How does a small protein grip a surface built largely from beta strands, where oily and polar side chains lie side by side? It has to cover the hydrophobic groups while giving any polar group it buries a partner in place of water. That is the problem posed by our target, a DUF1735 domain-containing protein from Bacteroidales.

The target sequence, which may be one domain of the protein: MKKLLLFILSSFMLVSCSLQSEADMSPQISFYDITINGESTTGQSGILVEDTLRMTVALQGYYHELTELVIVSEDDFVEFSFDESFQSSDWFASEITTSGTRKFIFKSGIKTCVIPIQVVGIQKKQQAVELNFSLQSQSSAKGDYNPRKIDFAFTVSEQAEE

The starting design, a minibinder of 93 residues: PVHVDLFFKDEKDPKKFEKEAIEKIKEIEKEYKDKNVILNVFLVNASEEIFEIMKKILEEFSKTFNFGYFISLVDKKGKATGADSKPMKPKHN

The predicted pose of the binder on its target:
């Protein structure tokens, strides 16, 4: 069924700039360049209190404008911020932050955004700490892929006493 | 379709970049040869020369491997300064 619909759409390809189905155009979230205190890690292991975890979050809307980004942090255990070089006012028309939930509405015309972030451990937690990301675009894709939701988990531990 | 991300940061040497990019795309071609693929390429803090090299590589591979792609040229602050894309060609069925 989808193959037949794609075949029919390709018969009119010359009058349309987009052949990829709307279901394939859901937004994506990716994480890159993860470091702890400036040192690249070979794997996700966690941080100590006062450690700084940094990473780059890539947001891809493909052919569709990005509309909303929600970032949730557990502010009792970590301190979240954008890297100083990131000028959020260049990308977002509005920002609302309430109790660790940060909601950003994108400016018109933004289809791709790359955000360096940092997280400082402030308190030990017995279970893993999570950063939750929710990314919405103008895609009409159905199901669980718009908004795209991804979690990033890590532990926060106390330094060993001497 | 399978979404495959390629992330290149601070690439300054065009010949080194070209070699690495070709190797990665060959691995993707081999791994996903019978699947519908969308390549999502981020070129962070890269020159327009690097951008043009990536475009040429993807166009050459598209002659023998059917995939869609998006290239995003992004500066150090995350601002998109260039983009290119090509949809996957339809399969006859």
């Amino acid at each position: 069924m989808k193959k037949l619909l794609l075949f029919i759409l390709s018969s009119f390809m010359l009058v349309s700039c987009s052949l990829q189905s709307e279901a394939d155009m859901s937004p994506q979230i990716s994480f890159y360049d993860i470091t702890i205190n400036g040192e690249s890690t070979t794997g996700q292991s966690g941080i100590l209190v006062e450690d700084t975890l940094r990473m780059t979050v890539a947001l891809q809307g493909y052919y569709h404008e990005l509309t909303e980004l929600v970032i949730v942090s557990e502010d009792d255990f970590v301190e979240f911020s954008f890297d100083e070089s990131f000028q959020s006012s260049d990308w977002f028309a509005s920002e609302i932050t309430t109790s660790g939930t940060r909601k950003f509405i994108f400016k018109s015309g933004i289809k791709t955004c790359v955000i360096p972030i940092q997280v400082v451990g402030i308190q030990k937690k017995q279970q893993a700490v999570e950063l939750n990301f929710s990314l919405q675009s103008q895609s009409s894709a159905k199901g669980d892929y718009n908004p795209r939701k991804i979690d990033f988990a890590f532990t926060v531990s106390e330094q060993a006493e001497e | 379709p399978v979404h495959v991300d390629l992330f290149f940061k601070d690439e300054k040497d065009p010949k080194k970049f070209e070699k690495e990019a070709i190797e990665k795309i060959k691995e993707i071609e081999k791994e996903y040869k019978d699947k519908n693929v969308i390549l999502n390429v981020f070129l962070v803090n890269a020159s327009e020369e690097i951008f043009e090299i990536m475009k040429k590589i993807l166009e050459e591979f598209s002659k023998t491997f059917n995939f869609g792609y998006f290239i995003s040229l992004v500066d150090k602050k995350g601002k998109a300064t260039g983009a290119d894309s090509k949809p996957m060609k339809p399969k006859h069925n």

Every structure here is computed, and every outcome reflects how a predicted interface is rated, with nothing measured. Each round mutates the parent, meaning the best design so far.

## Round 1: Positions 42, 79 and 93

What happens if the binder takes on Phe42Tyr/Lys79Arg/Asn93Arg? The combination is predicted to be deleterious. In the parent, Phe42 on strand 2 rests against the target's Ala58, Thr112 and Val114. Among the binder's loop residues, Lys79 lies against target Trp91, and Asn93 has no lasting contact.

The variant cannot be placed reliably on the target. A tyrosine hydroxyl may be costly to bury in that largely nonpolar patch, but the other mutations could also be responsible.

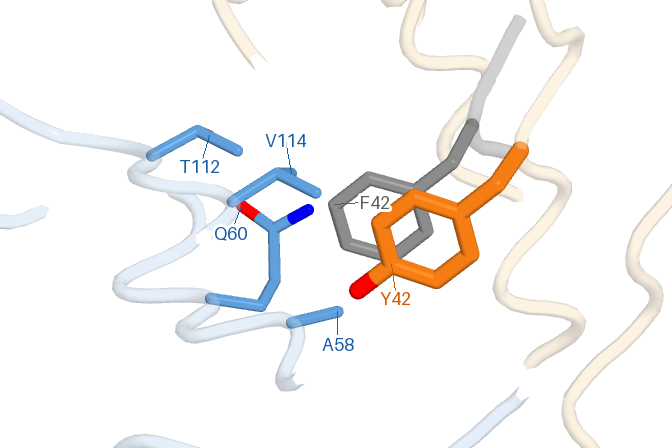
Phe42Tyr, with the old side chain in gray, the new one in orange, and target Ala58, Gln60, Thr112 and Val114 in blue. In every panel, a dashed line is a polar contact in that particular model; the text counts only contacts that most of the models share.

## Round 2: Strands 3 and 4

How does Phe70Lys/Ser85Ala fare? It gives a predicted loss. The binder's Phe70, on strand 3, normally meets target Tyr62 and Tyr63, and its Ser85, on strand 4, also touches Tyr63. After mutation, no dependable binding arrangement emerges. A flexible, charged lysine plausibly covers the tyrosines less well than a flat ring does, although the serine's lost hydroxyl may matter too.

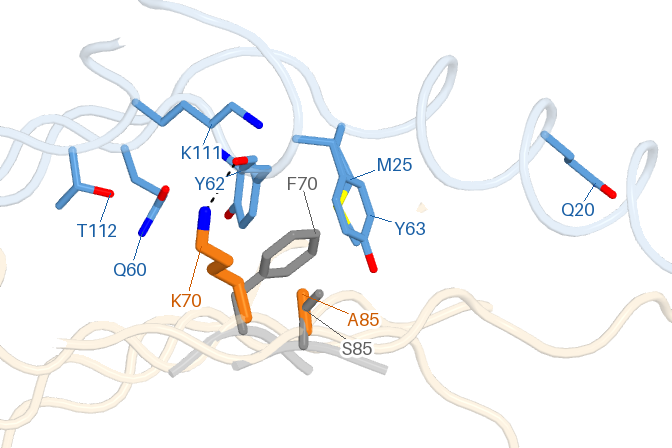
Phe70Lys/Ser85Ala with target residues including Met25, Gln60, Tyr62 and Tyr63.

## Round 3: Positions 7, 38 and 90

What would you expect from Phe7Met/Ile38Val/Pro90Ser? The result is a predicted loss. In the parent, Phe7 on strand 1 leans on target Tyr32, Ile38 on strand 2 touches target Met25, and the loop residue Pro90 has no consistent partner. The mutations remove a ring, shorten a side chain and loosen a loop, but the variant's placement is too uncertain to show which matters.

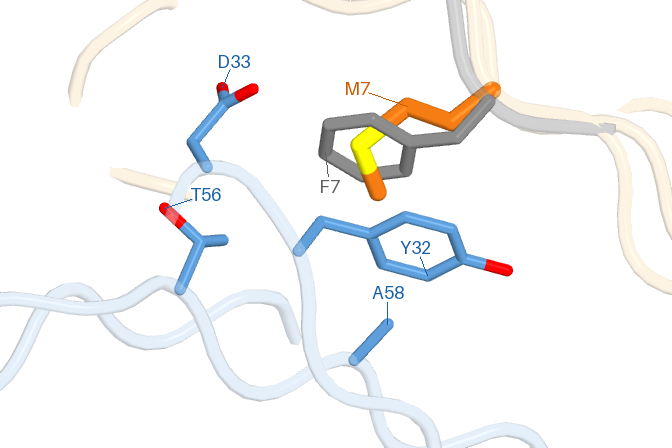
Phe7Met laid onto the parent's pose, beside target Tyr32, Asp33, Thr56 and Ala58.

## Round 4: Leucine at 42

What does Phe42Leu do by itself? It is predicted to be deleterious. Leucine keeps the position hydrophobic, yet the modelled complex has no trustworthy geometry. Because this mutation stands alone, we can infer that the target's Ala58, Thr112 and Val114 ask for more than oiliness, perhaps the reach and broad face of a phenyl ring.

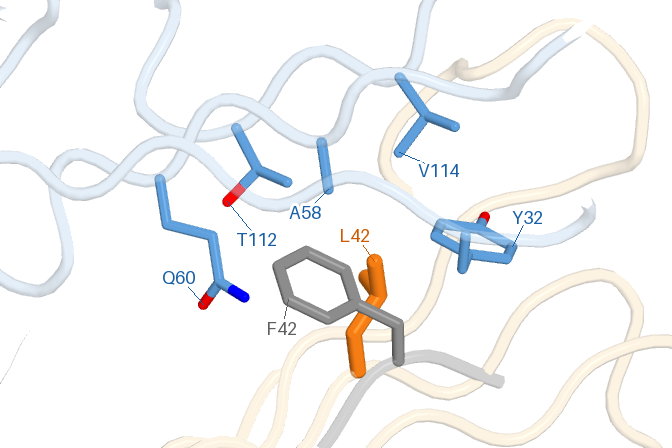
Phe42Leu among target Tyr32, Ala58, Gln60, Thr112 and Val114.

## Round 5: Aspartate at 7

Suppose a ring becomes an acid: what follows from Phe7Asp? The mutation is predicted to be neutral, so the parent stays. The binder's Phe7 lies against target Tyr32, whereas Asp7 hydrogen bonds to target Tyr63, with the binder sitting in a different pose. A tie between different arrangements does not show that aspartate suits the original site.

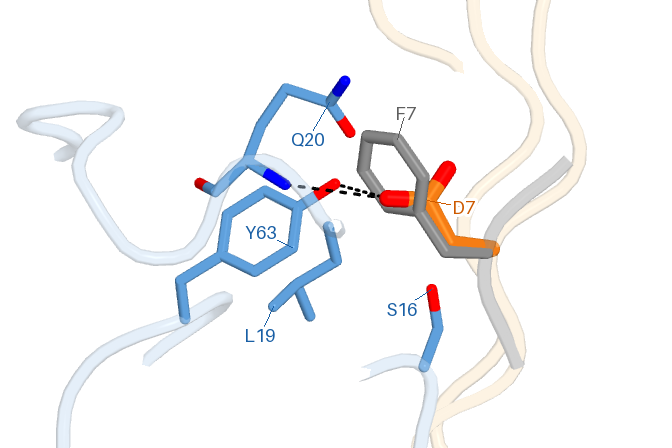
Phe7Asp, with the parent laid onto the new pose, near target Ser16, Leu19, Gln20 and Tyr63.

## Round 6: Positions 7, 70 and 85

Where does Phe7Leu/Phe70Lys/Ser85Ala leave us? With a predicted loss. The binder gives up the rings that face target Tyr32, Tyr62 and Tyr63, and no convincing complex results. The mutations at 70 and 85 are already unfavorable together in round 2, so we learn only that leucine at 7 does not rescue them.

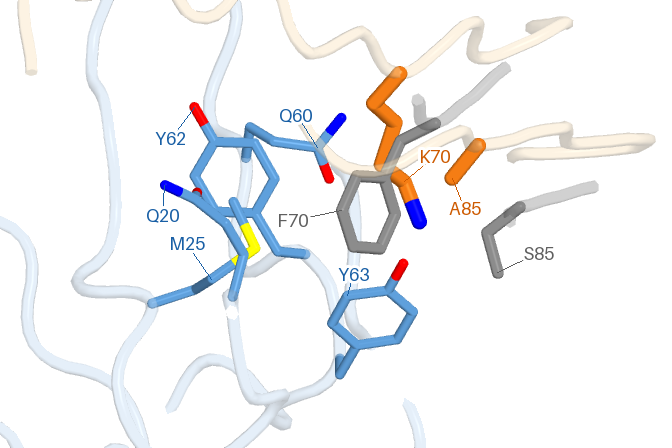
Phe70Lys/Ser85Ala beside target Gln20, Met25, Gln60, Tyr62 and Tyr63.

## Round 7: Positions 1, 5 and 72

How about Pro1Asp/Asp5Thr/Ser72Pro? This set is predicted to be neutral and is not kept. On strand 1, Thr5 preserves the hydrogen bond that Asp5 makes to target Ser30 and also nestles against it. On strand 3, Pro72 trades serine's hydrogen bond to target Gln60 for contact with target Thr112.

As the pose shifts, the binder's Ile38 reaches target Tyr62, and its previously unengaged first position grazes target Met13 and Ser16. These exchanges may simply cancel.

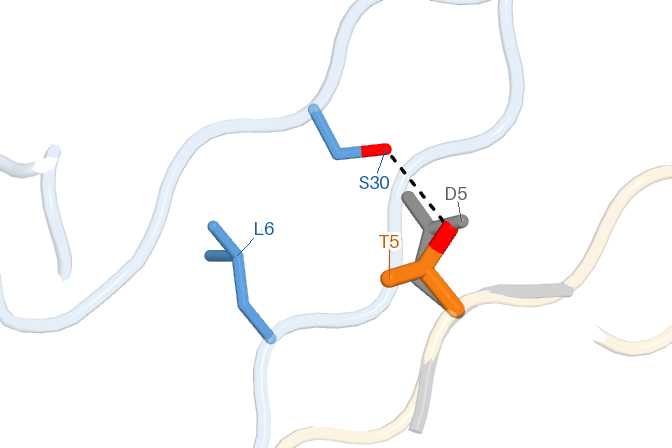
Asp5Thr, with the parent laid onto the new pose, near target Leu6 and Ser30.

## Round 8: Isoleucine at 42

What does a beta-branched side chain do, as in Phe42Ile? It brings a predicted loss. Isoleucine generally suits strands, but here the binder finds no well-defined position. As with leucine, the likely shortcoming is poorer coverage of target Ala58, Thr112 and Val114 than phenylalanine provides.

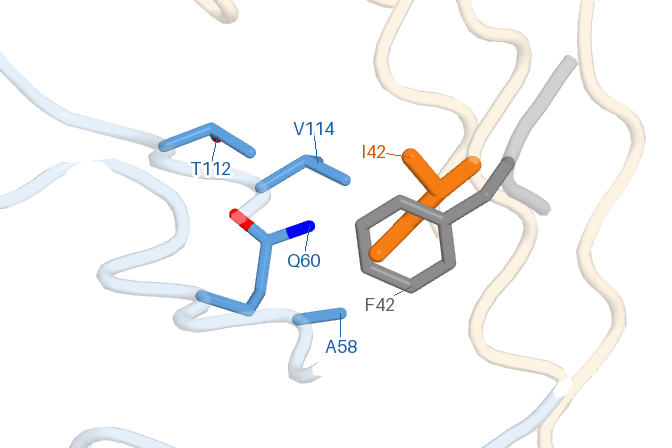
Phe42Ile facing target Ala58, Gln60, Thr112 and Val114.

## Round 9: Positions 5 and 78

What comes of Asp5Asn/Gly78Trp? A large predicted gain, and this variant becomes the parent. The binder's Gly78, in a loop, only brushes target Trp91, Cys113 and Val114. Trp78 spreads across target Thr56, Ser85, Phe86, Val114 and Pro116, and hydrogen bonds to that serine. The pose shifts, and binder Lys79 gains a salt bridge to target Asp90.

Meanwhile Asn5 gives up aspartate's hydrogen bond to target Ser30 and just skims Ser30 and Tyr32. Tryptophan's broad ring and polar NH look well matched to its mostly hydrophobic patch, but neither mutation is tested alone, so the credit belongs to the pair.

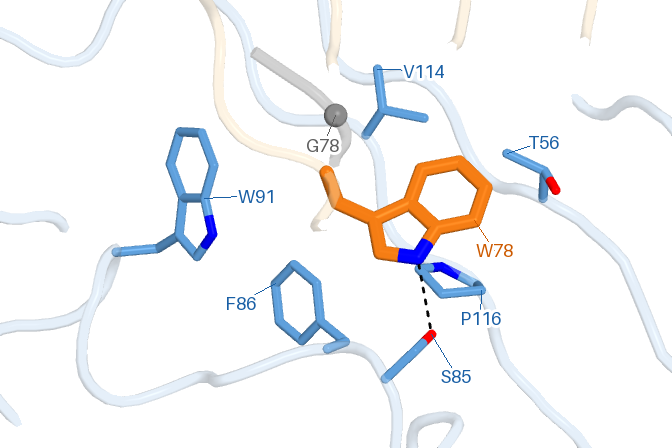
Gly78Trp with target Thr56, Ser85, Phe86, Trp91, Val114 and Pro116.

## Round 10: A helix and a loop

What is the effect of Lys24Ser/Pro90Asp, which makes the binder more negative? It is predicted to be neutral, and the parent is unchanged. Neither binder position, 24 in helix 1 or 90 in a loop, holds a persistent target contact before or after. That fits the outcome, even though the pose moves.

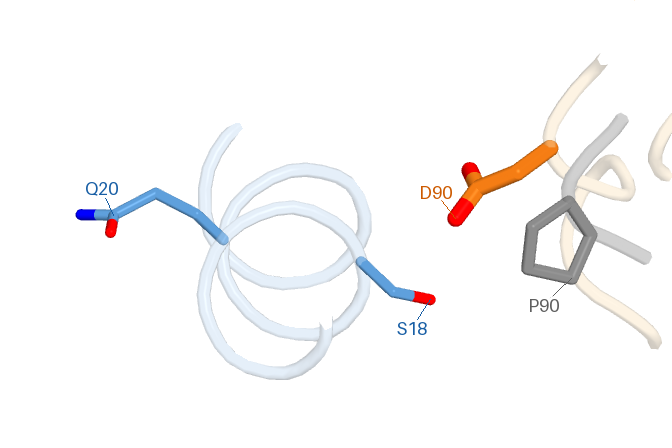
Pro90Asp near target Ser18 and Gln20.

## Round 11: Positions 4 and 70

How does the design respond to Val4Thr/Phe70Asn? The pair is predicted to be strongly deleterious. The parent's Phe70 covers target Met25, Tyr62 and Tyr63, while Val4 on strand 1 does not regularly touch the target. The variant has no reliable docking position. Small, polar asparagine probably cannot replace the ring, though threonine might also disturb the binder's own fold.

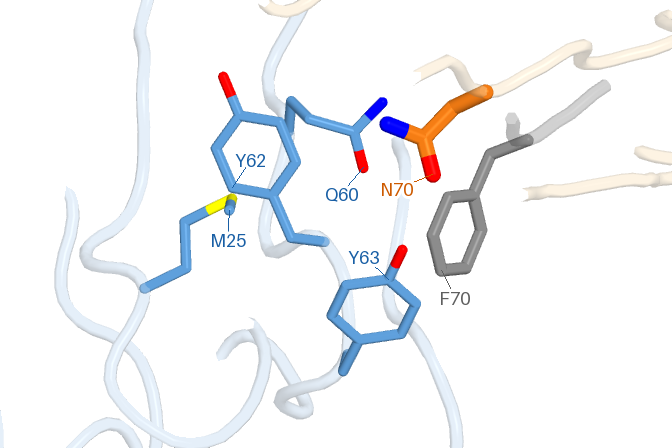
Phe70Asn beside target Met25, Gln60, Tyr62 and Tyr63.

## Round 12: Methionine at 70

And if that position stays hydrophobic, with Phe70Met? The predicted loss is large. Met70 still touches target Tyr62 and Tyr63, but the pose shifts and its contact with target Met25 disappears. That modest difference hardly explains so large an effect. Perhaps the tyrosines need a rigid aromatic partner, which would also fit the lysine and asparagine variants.

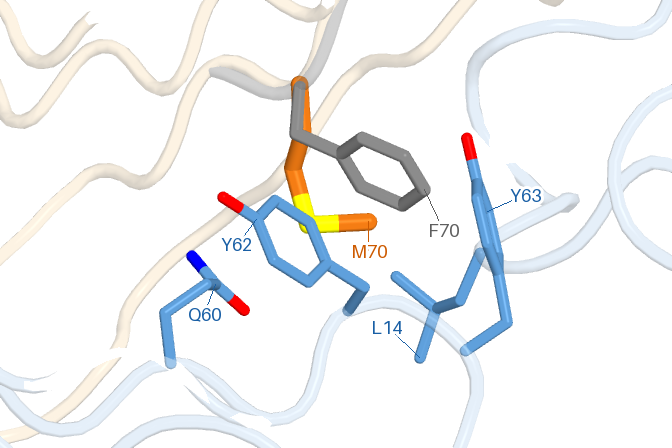
Phe70Met, with the parent laid onto the new pose, near target Leu14, Gln60, Tyr62 and Tyr63.

## Round 13: Positions 7, 42 and 88

What do you make of Phe7Pro/Phe42Leu/Met88Pro? It produces a large predicted loss. In the parent, Phe7 contacts target Tyr32, Asp33 and Thr56, Phe42 covers target Ala58, Thr112 and Val114, and the loop residue Met88 has no stable partner. The variant's binding geometry is unresolved. Leucine at 42 is unfavorable alone in round 4, and proline, lacking a backbone NH, may additionally disrupt strand 1.

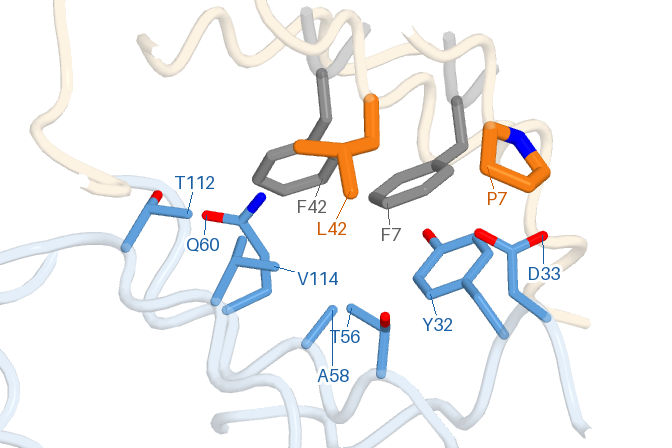
Phe7Pro/Phe42Leu with target residues including Tyr32, Asp33, Ala58 and Val114.

## Round 14: Arginine at 3

What does His3Arg do on strand 1? It is predicted to be beneficial and is carried forward. His3 touches target Gln28 and Tyr62 and hydrogen bonds to the tyrosine. Arg3 instead lies along target Met25 and Tyr62 and hydrogen bonds to target Ser26, including its backbone.

There are apparent costs: Arg3 approaches the like-charged target Arg148, and in the shifted pose binder Phe70 leaves target Met25 while binder Ser72 loses its bond to target Gln60. Arginine's long stem and hydrogen-bonding tip presumably outweigh them.

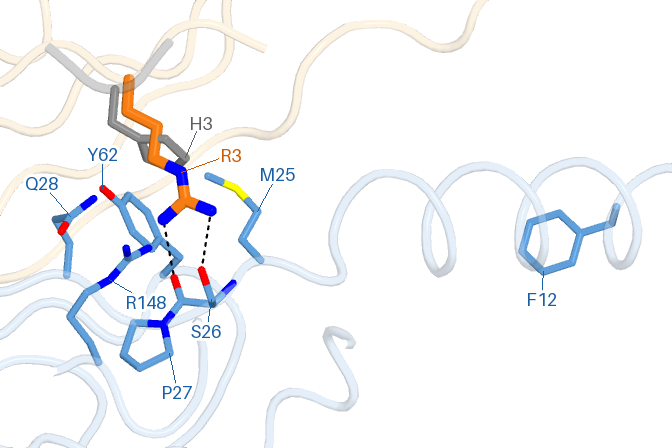
His3Arg with target residues including Met25, Ser26, Gln28, Tyr62 and Arg148.

## Round 15: Positions 7, 36 and 38

How does Phe7Tyr/Asn36Asp/Ile38Val turn out? It yields a predicted gain, and all three mutations are kept. Tyr7 retains the ring's contacts with target Tyr32 and Thr56, and now touches and hydrogen bonds to target Asp33. Val38 meets target Met25 and Tyr62 just as Ile38 does, while binder loop position 36 remains unengaged. Binder Phe42 also picks up contact with target Thr112. The new hydroxyl is an appealing explanation, but no variant isolates it.

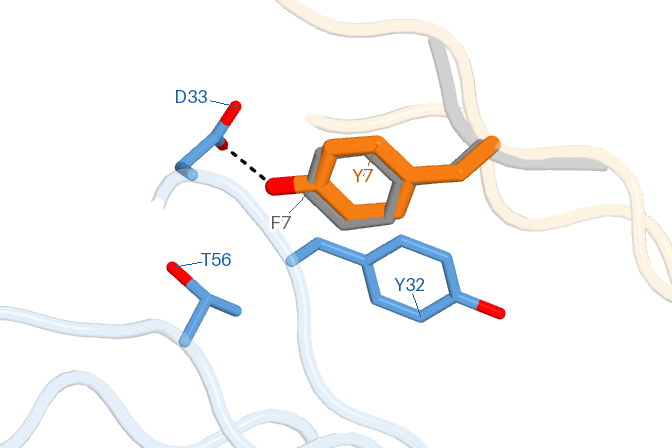
Phe7Tyr beside target Tyr32, Asp33 and Thr56.

## What the target asks for

The best design comes from round 15 and carries His3Arg/Asp5Asn/Phe7Tyr/Asn36Asp/Ile38Val/Gly78Trp, a large predicted gain over the start.

Its sequence: PVRVNLYFKDEKDPKKFEKEAIEKIKEIEKEYKDKDVVLNVFLVNASEEIFEIMKKILEEFSKTFNFGYFISLVDKKWKATGADSKPMKPKHN

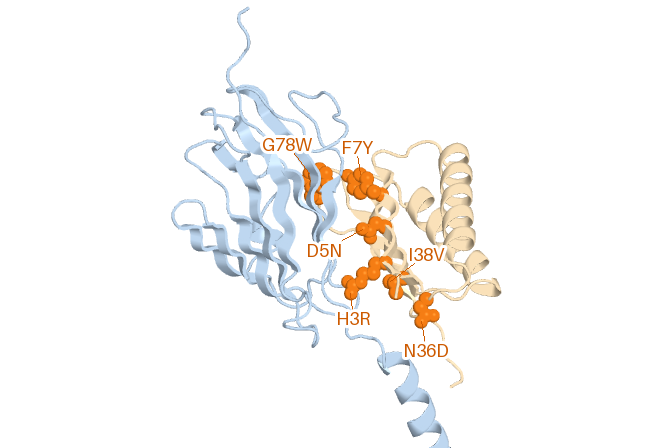
The whole final complex, with the target in pale blue, the binder in pale orange, and side chains that differ from the start as orange spheres.

So what do the predictions favor? First, aromatic side chains on the binder: Phe42 over target Ala58, Thr112 and Val114, and Phe70 against target Tyr62 and Tyr63, both supported by single mutations. Trp78 near target Phe86 and Pro116, and Tyr7 by target Tyr32 and Asp33, fit the theme, though each arrives with other changes. Smaller hydrophobic residues fill in, with Val38 on target Met25 and Val74 on target Val114.

Around these, the favored design supplies polar partners: Arg3 for target Ser26, Asn5 for target Tyr32, Lys9 for target Asp33 and Asn40 for target Gln60. The predictions argue against swapping the rings at 42 and 70 for nonaromatic side chains, even hydrophobic ones, and, less certainly, against tyrosine at 42 or proline at 7.